Minibinder variants against a bacteriophage protein from Hyphomicrobiales

The target is a bacteriophage protein from Hyphomicrobiales.

Target sequence: MTIKITKDRVPDILRAIKDLTSKEVLVGIPDTDAGRDEGAISNAEIGYLMETGSPAQNIPERPHLVPGVESAREKIEKRLKAGAQAALSGKASDVDATLTAVGITAENAVKAKITDGPFTPLSPKTLAKRRARGRTGEKPLIDTGQYRRAITHVVRKKGD

Starting binder sequence: QKNRPQYQAPNVPGLWMPLVADFFLDVIKELRELVAELLKKNPDQAEEDEEIIKGLDEIIAKIEREV

Backbone model:
Amino acid sequence: MTIKITKDRVPDILRAIKDLTSKEVLVGIPDTDAGRDEGAISNAEIGYLMETGSPAQNIPERPHLVPGVESAREKIEKRLKAGAQAALSGKASDVDATLTAVGITAENAVKAKITDGPFTPLSPKTLAKRRARGRTGEKPLIDTGQYRRAITHVVRKKGD
Amino acid sequence: QKNRPQYQAPNVPGLWMPLVADFFLDVIKELRELVAELLKKNPDQAEEDEEIIKGLDEIIAKIEREV
């Protein structure tokens, strides 16, 4: 599969890089994810609250989106390089497939951060509320798992 | 805006983190150096070779301005 880079294929790598940089990947939580029948707030609102905290509600910040994505930087860079190099092997670059793989990589890293933490522990009051509802889990960002399952990605043109 | 969550995006509502251009920048610079080395070894169309490197440098400069 590996073909050495030749001068004949250099214009293809320029075009692949232009195409890859013409789009963006967003990792996060859609506002209208309809997975919430019992909660009063959306998963996107939960995510904002967890990432930034709320002093008024005695909720400490529990950053996961930013540090989760940063933990995958090396993997993301490898995928971008592989996407650009595919044009040099005689295959047309598939920009959307490359950026989708990047999105999945980042998405998985955020989910891993949500699972593994560490985060400021839940207060005794919050734990008591979980126990009153029949749940004994103590991971701050995992009660039913619905928030973690809502993490996704979007690929779009810049400026759309 | 590098690695900053956005509560609402204009046409994709939700809490989103854009994967920003600096993830691309290191990769593009590495590829630019590989291309430059290849073109030095095969210097038979200097005008076309210069345009290729200029194109890569323009992309790098554009990304660096978006910081």
């Amino acid at each position: 599969m590996t073909i050495k880079i030749t001068k004949d294929r250099v214009p293809d790598i320029l075009r692949a890089i232009k195409d890859l940089t013409s789009k963006e990947v967003l990792v996060g939580i859609p506002d209208t994810d309809a997975g919430r029948d019992e909660g009063a707030i959306s998963n996107a609102e939960i995510g904002y609250l967890m990432e930034t905290g709320s002093p008024a509600q005695n909720i400490p910040e529990r950053p996961h989106l930013v540090p989760g994505v940063e933990s995958a930087r090396e993997k993301i860079e490898k995928r971008l390089k592989a996407g650009a190099q595919a044009a040099l092997s005689g295959k047309a670059s598939d920009v959307d497939a490359t950026l989708t793989a990047v999105g999945i990589t980042a998405e998985n890293a955020v989910k891993a951060k949500i699972t593994d933490g560490p985060f400021t522990p839940l207060s005794p009051k919050t734990l008591a509320k979980r126990r009153a509802r029949g749940r004994t889990g103590e991971k701050p960002l995992i009660d039913t798992g619905q928030y973690r399952r809502a993490i996704t990605h979007v690929v779009r043109k810049k400026g759309d | 805006q590098k690695n900053r969550p956005q509560y609402q995006a204009p046409n994709v509502p939700g809490l989103w983190m854009p994967l920003v251009a600096d993830f691309f920048l290191d990769v593009i610079k590495e590829l630019r150096e590989l291309v430059a080395e290849l073109l030095k070894k095969n210097p038979d169309q200097a005008e076309e070779d210069e345009e290729i490197i200029k194109g890569l440098d323009e992309i790098i400069a554009k990304i660096e301005r978006e910081v």

All structures and binding outcomes here are computed predictions that still need testing by experiment.

1. Q: With the starting binder as the baseline, what does E66→R do in its second helix? A: Predicted affinity is lower. Glutamate forms a salt bridge with target K158, whereas arginine finds no lasting partner. Replacing a negative charge with a positive one near that lysine probably explains the loss.

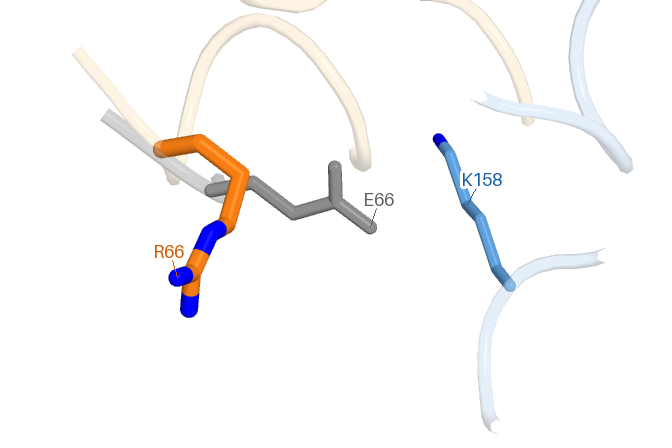
E66→R near target K158, with the old side chain gray, the new one orange and the target blue. These views use one predicted model apiece and draw its polar contacts as dashes; some don't hold up in repeat predictions, and the text doesn't count them.

2. Q: How does P43→W fare in the loop between the binder's helices? A: It is inferior by the score. Neither residue keeps contact with the target, so direct contacts do not explain the result. Proline may help shape the connecting loop.

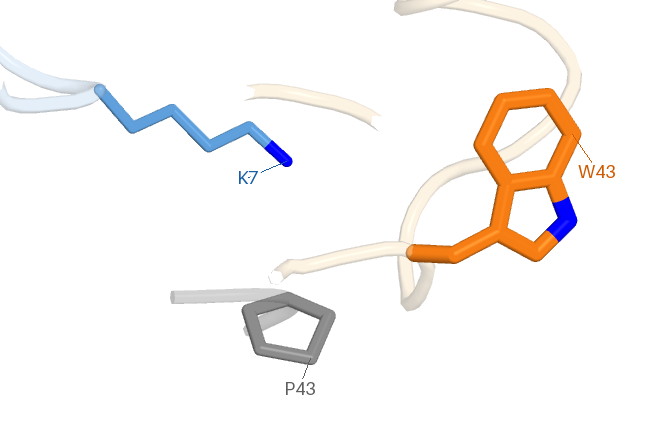
P43→W, shown with target K7.

3. Q: What follows from P13→I, in the loop before the binder's strand? A: The change is computed to be unfavorable. The backbone hydrogen bond with target D31 disappears, the binder shifts, and isoleucine only grazes target V25 and L26. Proline's rigid ring may hold this loop in a suitable shape.

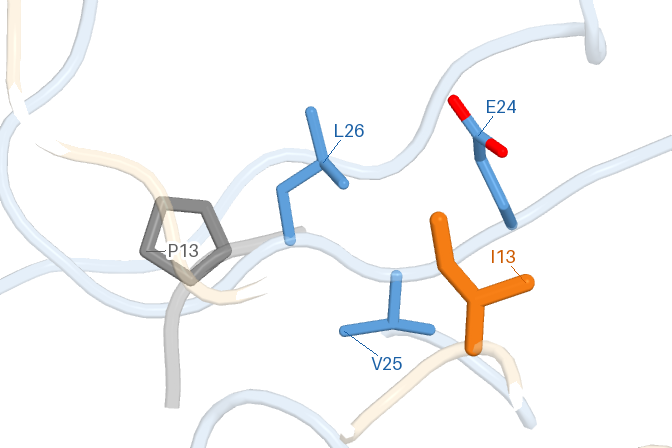
P13→I near target E24, V25 and L26, with the old binder overlaid on the new pose.

4. Q: What does D49→M do in the second helix? A: Predicted affinity is about the same, so the baseline stays. A salt bridge with target K7 gives way to slight contact with target I3 and I5. Either the bridge contributes little, or new contacts of binder L31 with target A84 and L88 offset its loss.

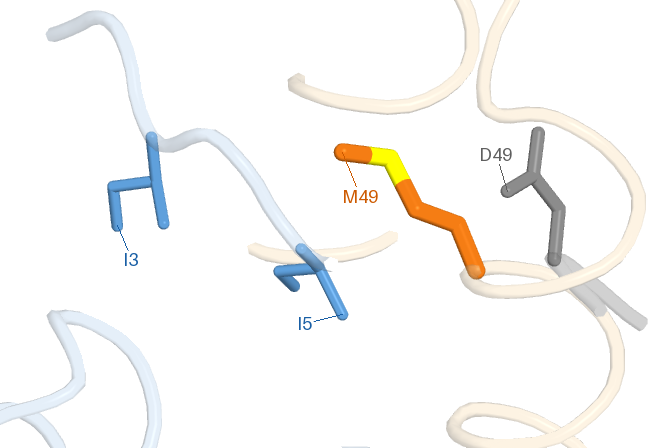
D49→M near target I3 and I5, with the old binder overlaid on the new pose.

5. Q: How does W16→F in the binder's strand compare? A: It is inferior by the score. Tryptophan lies across target L26 through P30 and T152 through V154. Phenylalanine retains most of this but loses target H153, suggesting that the larger ring system better covers this broad surface.

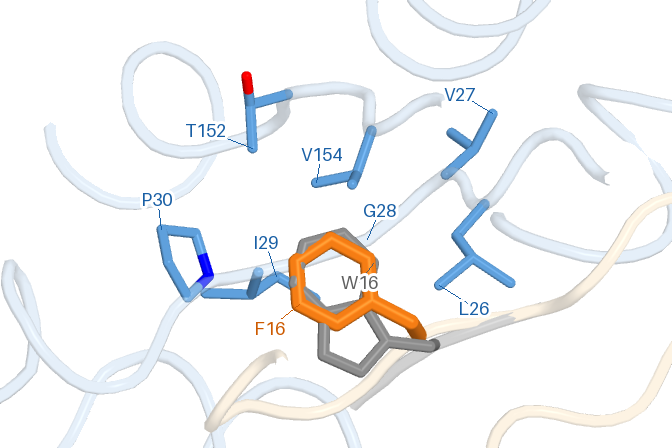
W16→F against target L26 through P30, T152 and V154.

6. Q: What is the effect of L19→I, further along the strand? A: Predicted affinity is higher, and this variant becomes the baseline. The backbone hydrogen bond to target V25 persists, as does packing against V25 and V27. The side chain trades target V69 and A106 for I76 and V102. Isoleucine branches next to the backbone, which generally suits strands and may fit this hydrophobic patch better.

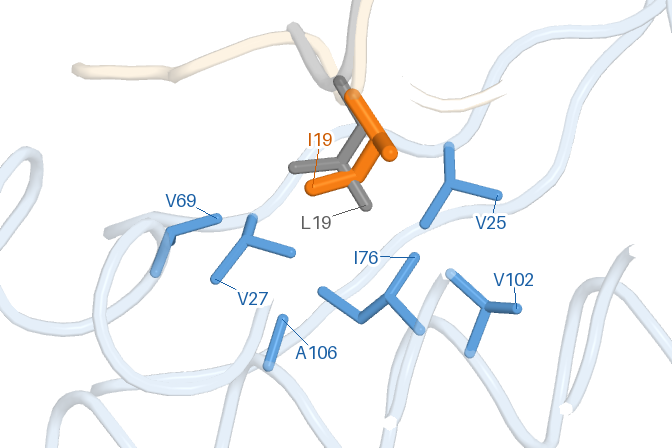
L19→I among target V25, V27, V69, I76, V102 and A106.

7. Q: What happens with V20→G, between the strand and the first helix? A: The change is computed to be favorable and joins I19 in the baseline. Valine has no lasting target contact, and glycine merely brushes target E24. Glycine's backbone freedom may ease the turn, and elsewhere binder A9 and F24 gain contacts with target L26 and L99, respectively.

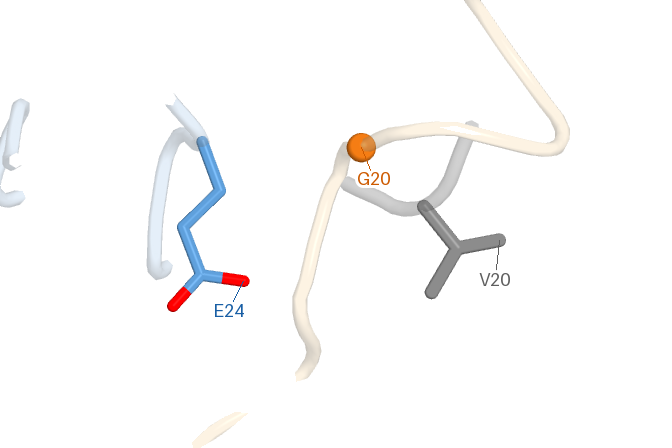
V20→G beside target E24.

8. Q: How does V27→A fare in the first helix? A: It is about level by the score and is not kept. Valine touches target L80 and K81, while the smaller alanine reaches only L80. The extra contact appears to contribute little.

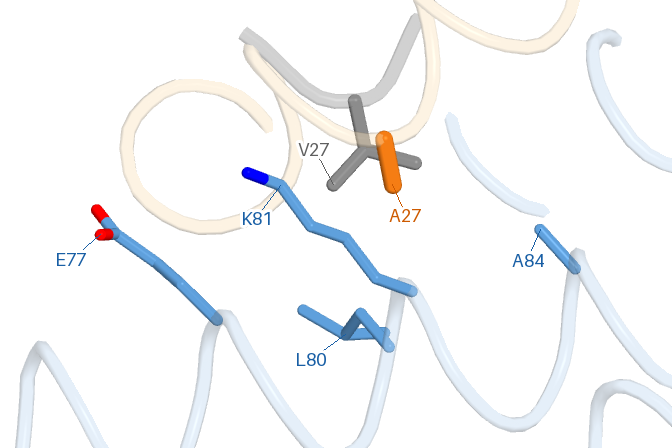
V27→A with target E77, L80, K81 and A84.

9. Q: What does P13→Y do in the loop before the strand? A: Predicted affinity is lower. The backbone hydrogen bond to target D31 survives in this round, so that bond cannot explain the difference. With both isoleucine and tyrosine inferior, proline's restraint on the backbone is a plausible common factor.

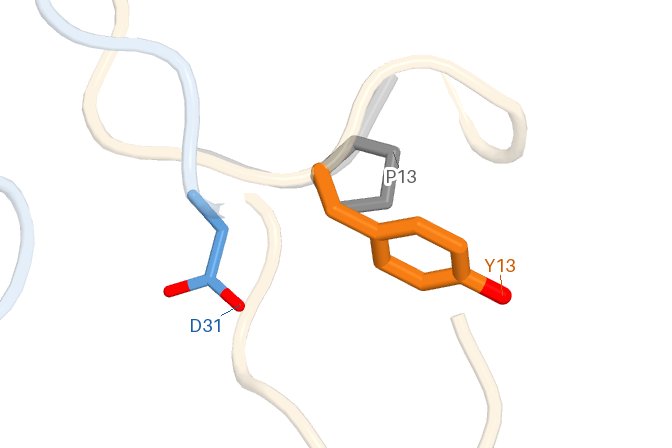
P13→Y beside target D31.

10. Q: How does N11→E in the same loop compare? A: It is computed to be unfavorable. Asparagine hydrogen-bonds to the backbone of target G159 and rests against D160, while glutamate only skims target R156 and D160. Its charged side chain cannot donate that hydrogen bond and may be repelled by the aspartate.

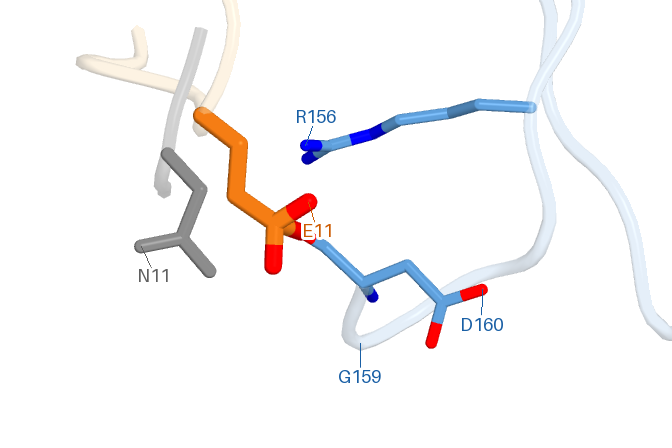
N11→E near target R156, G159 and D160.

11. Q: What comes of L31→V in the first helix? A: Predicted affinity is essentially unchanged, and leucine stays. Valine keeps contact with target I17 but loses I13. Binder I28 and I59 now also reach target I17, so neighbors may compensate for the shorter side chain.

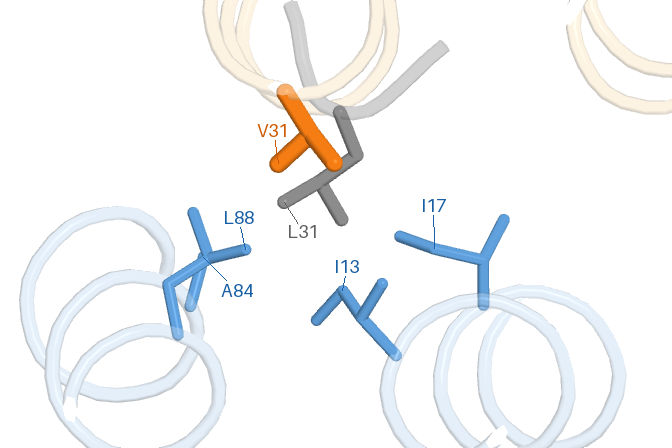
L31→V among target I13, I17, A84 and L88.

12. Q: What does I59→S do in the second helix? A: The variant is inferior by the score. Isoleucine rests against target T21, whereas serine makes no lasting contact. A small polar residue probably gives up useful packing and may also support the helix less well.

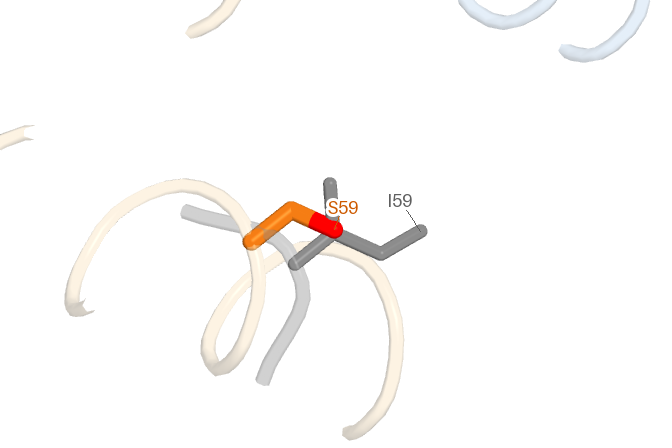
I59→S, with the old binder overlaid on the new pose and no target residue near enough to draw.

13. Q: How does D22→G fare near the start of the first helix? A: Predicted affinity is lower. Aspartate forms a salt bridge with target R73, which glycine scarcely reaches. The missing charge pair is a likely cause, although glycine may also loosen the helix.

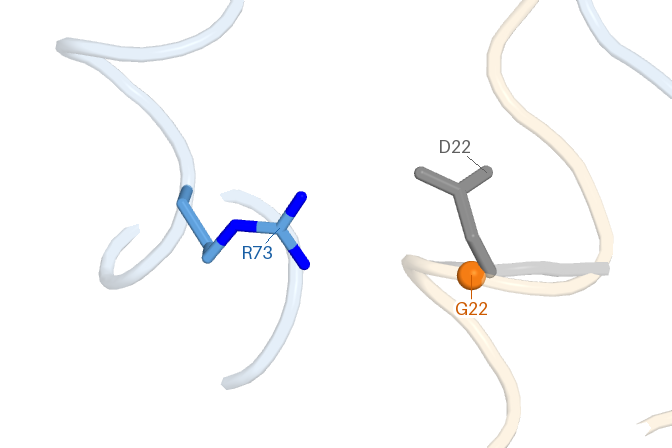
D22→G beside target R73.

14. Q: What follows from Y7→W in the binder's opening loop? A: The change is computed to be unfavorable. Tyrosine contacts target Y48, E51, T52 and V66, but tryptophan keeps only Y48. The bulkier ring seems to fit this site less closely.

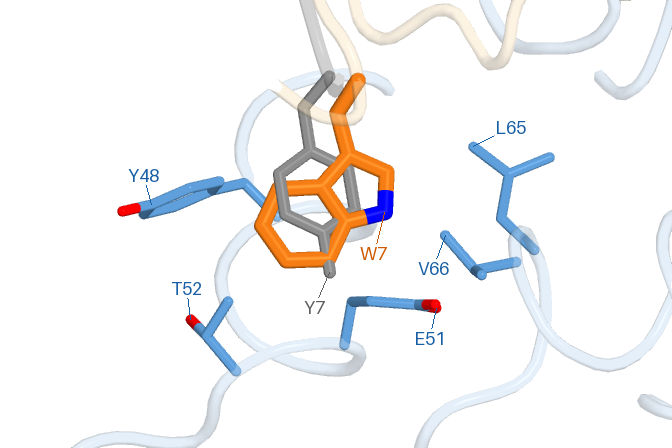
Y7→W with target Y48, E51, T52, L65 and V66.

15. Q: How does M17→I in the strand compare? A: It is inferior by the score. Both residues make a backbone hydrogen bond with target V27 and contact L65, V66 and V69, so the partners alone offer no explanation. Branching next to the backbone may fit poorly here, despite suiting binder position 19.

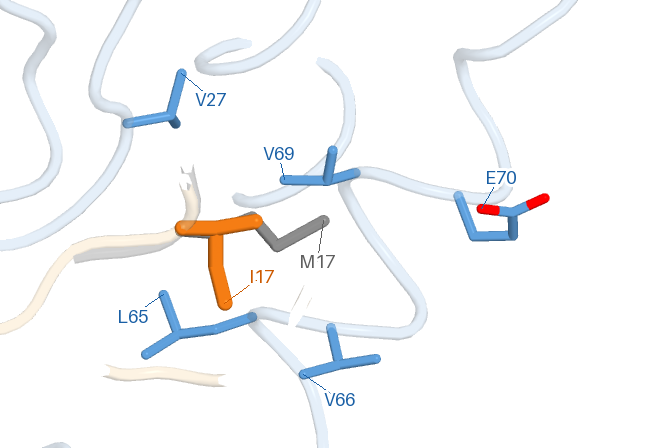
M17→I with target V27, L65, V66, V69 and E70.

16. Q: What is the effect of A9→F in the opening loop? A: Predicted affinity is lower. Alanine already touches target L26, and the much larger phenylalanine gains no further partner. The contacts leave the penalty unexplained.

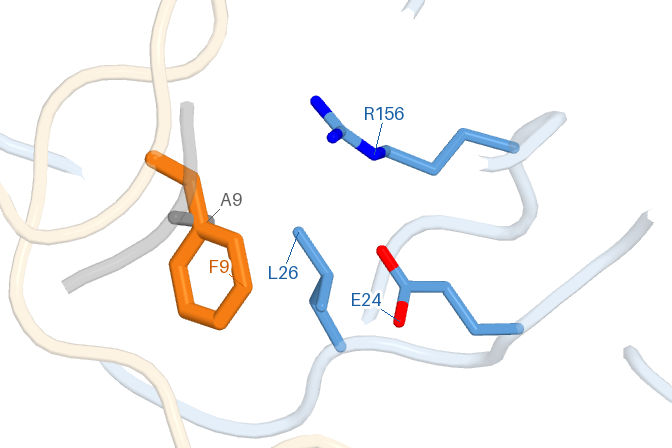
A9→F near target E24, L26 and R156.

17. Q: What happens with M17→F in the strand? A: The change is computed to be roughly neutral, and methionine stays. The backbone bond to target V27 and the packing against L65, V66 and V69 all persist. Since a bulky ring is tolerated, isoleucine's penalty in round 15 probably reflects shape more than size.

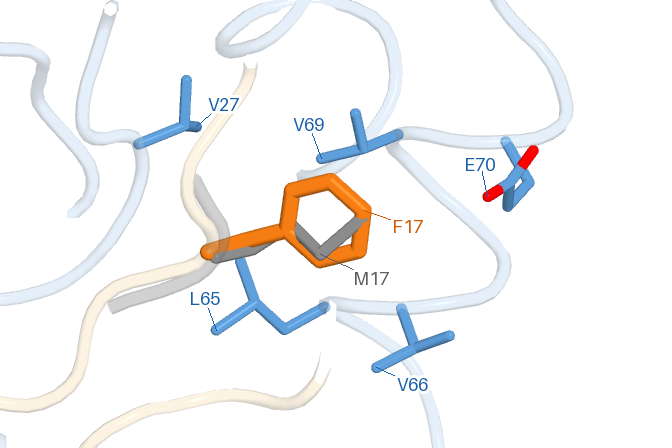
M17→F with target V27, L65, V66, V69 and E70.

18. Q: What does A21→E do at the start of the first helix? A: It is comparable by the score and is not carried forward. Alanine hardly reaches target K158, while glutamate forms a salt bridge with it. The cost of taking water away from the charges, or losses elsewhere such as binder F23's contact with target V69, may cancel the benefit.

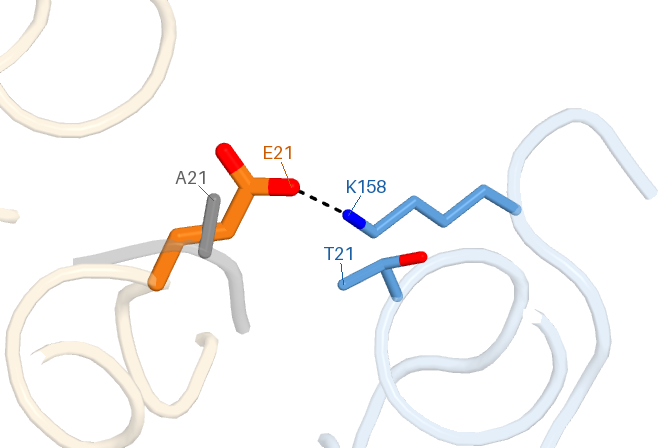
A21→E near target T21 and K158.

19. Q: How does F24→Q fare in the first helix? A: Predicted affinity is far higher, making this the new baseline. Phenylalanine lies against target L20, L80 and L99. Glutamine instead contacts target T21 and hydrogen-bonds to K158 and the backbone of K23. Its amide can both donate and accept hydrogen bonds, which may anchor the helix more precisely than the hydrophobic ring does.

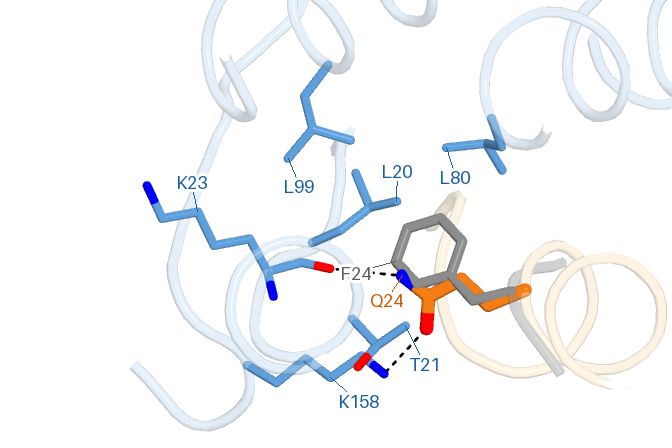
F24→Q among target L20, T21, K23, L80, L99 and K158.

The best design overall carries L19→I, V20→G and F24→Q. Its predicted affinity is far higher than the starting binder's, and its interface is modelled with confidence.

Final binder sequence: QKNRPQYQAPNVPGLWMPIGADFQLDVIKELRELVAELLKKNPDQAEEDEEIIKGLDEIIAKIEREV

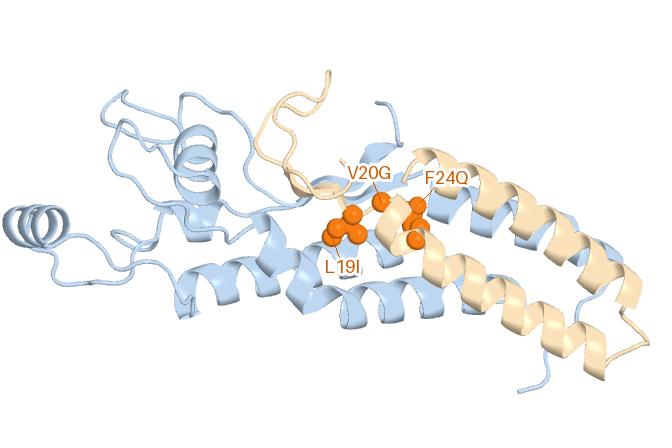
The final complex, with the target pale blue, the binder pale orange and the side chains that differ from the start as orange spheres.

The predictions favor a binder whose residues 13, 15, 17 and 19 pair backbone to backbone with target D31, I29, V27 and V25. Along this binder segment, they favor proline at 13, tryptophan's broad ring at 16, methionine or phenylalanine over isoleucine at 17, and isoleucine at 19, followed by glycine at the turn. Earlier in the binder, Y7, A9 and N11 are preferred to the bulkier or charged replacements tried.

In the helices, the largest computed gain comes from glutamine at binder position 24, which hydrogen-bonds to target K158 and the backbone of K23. The predictions also favor acidic side chains at binder positions 22 and 66, facing target R73 and K158, a hydrophobic residue at binder position 59, and proline at 43 between the helices. Binder positions 27 and 31 each tolerate a smaller hydrophobic residue, while adding a salt bridge at 21 or removing one at 49 makes little difference. By these predictions, the things to avoid are replacing binder P13 or P43, enlarging loop side chains without gaining contacts, stripping away the side-chain contacts of binder D22 or I59, and reversing the charge that faces target K158.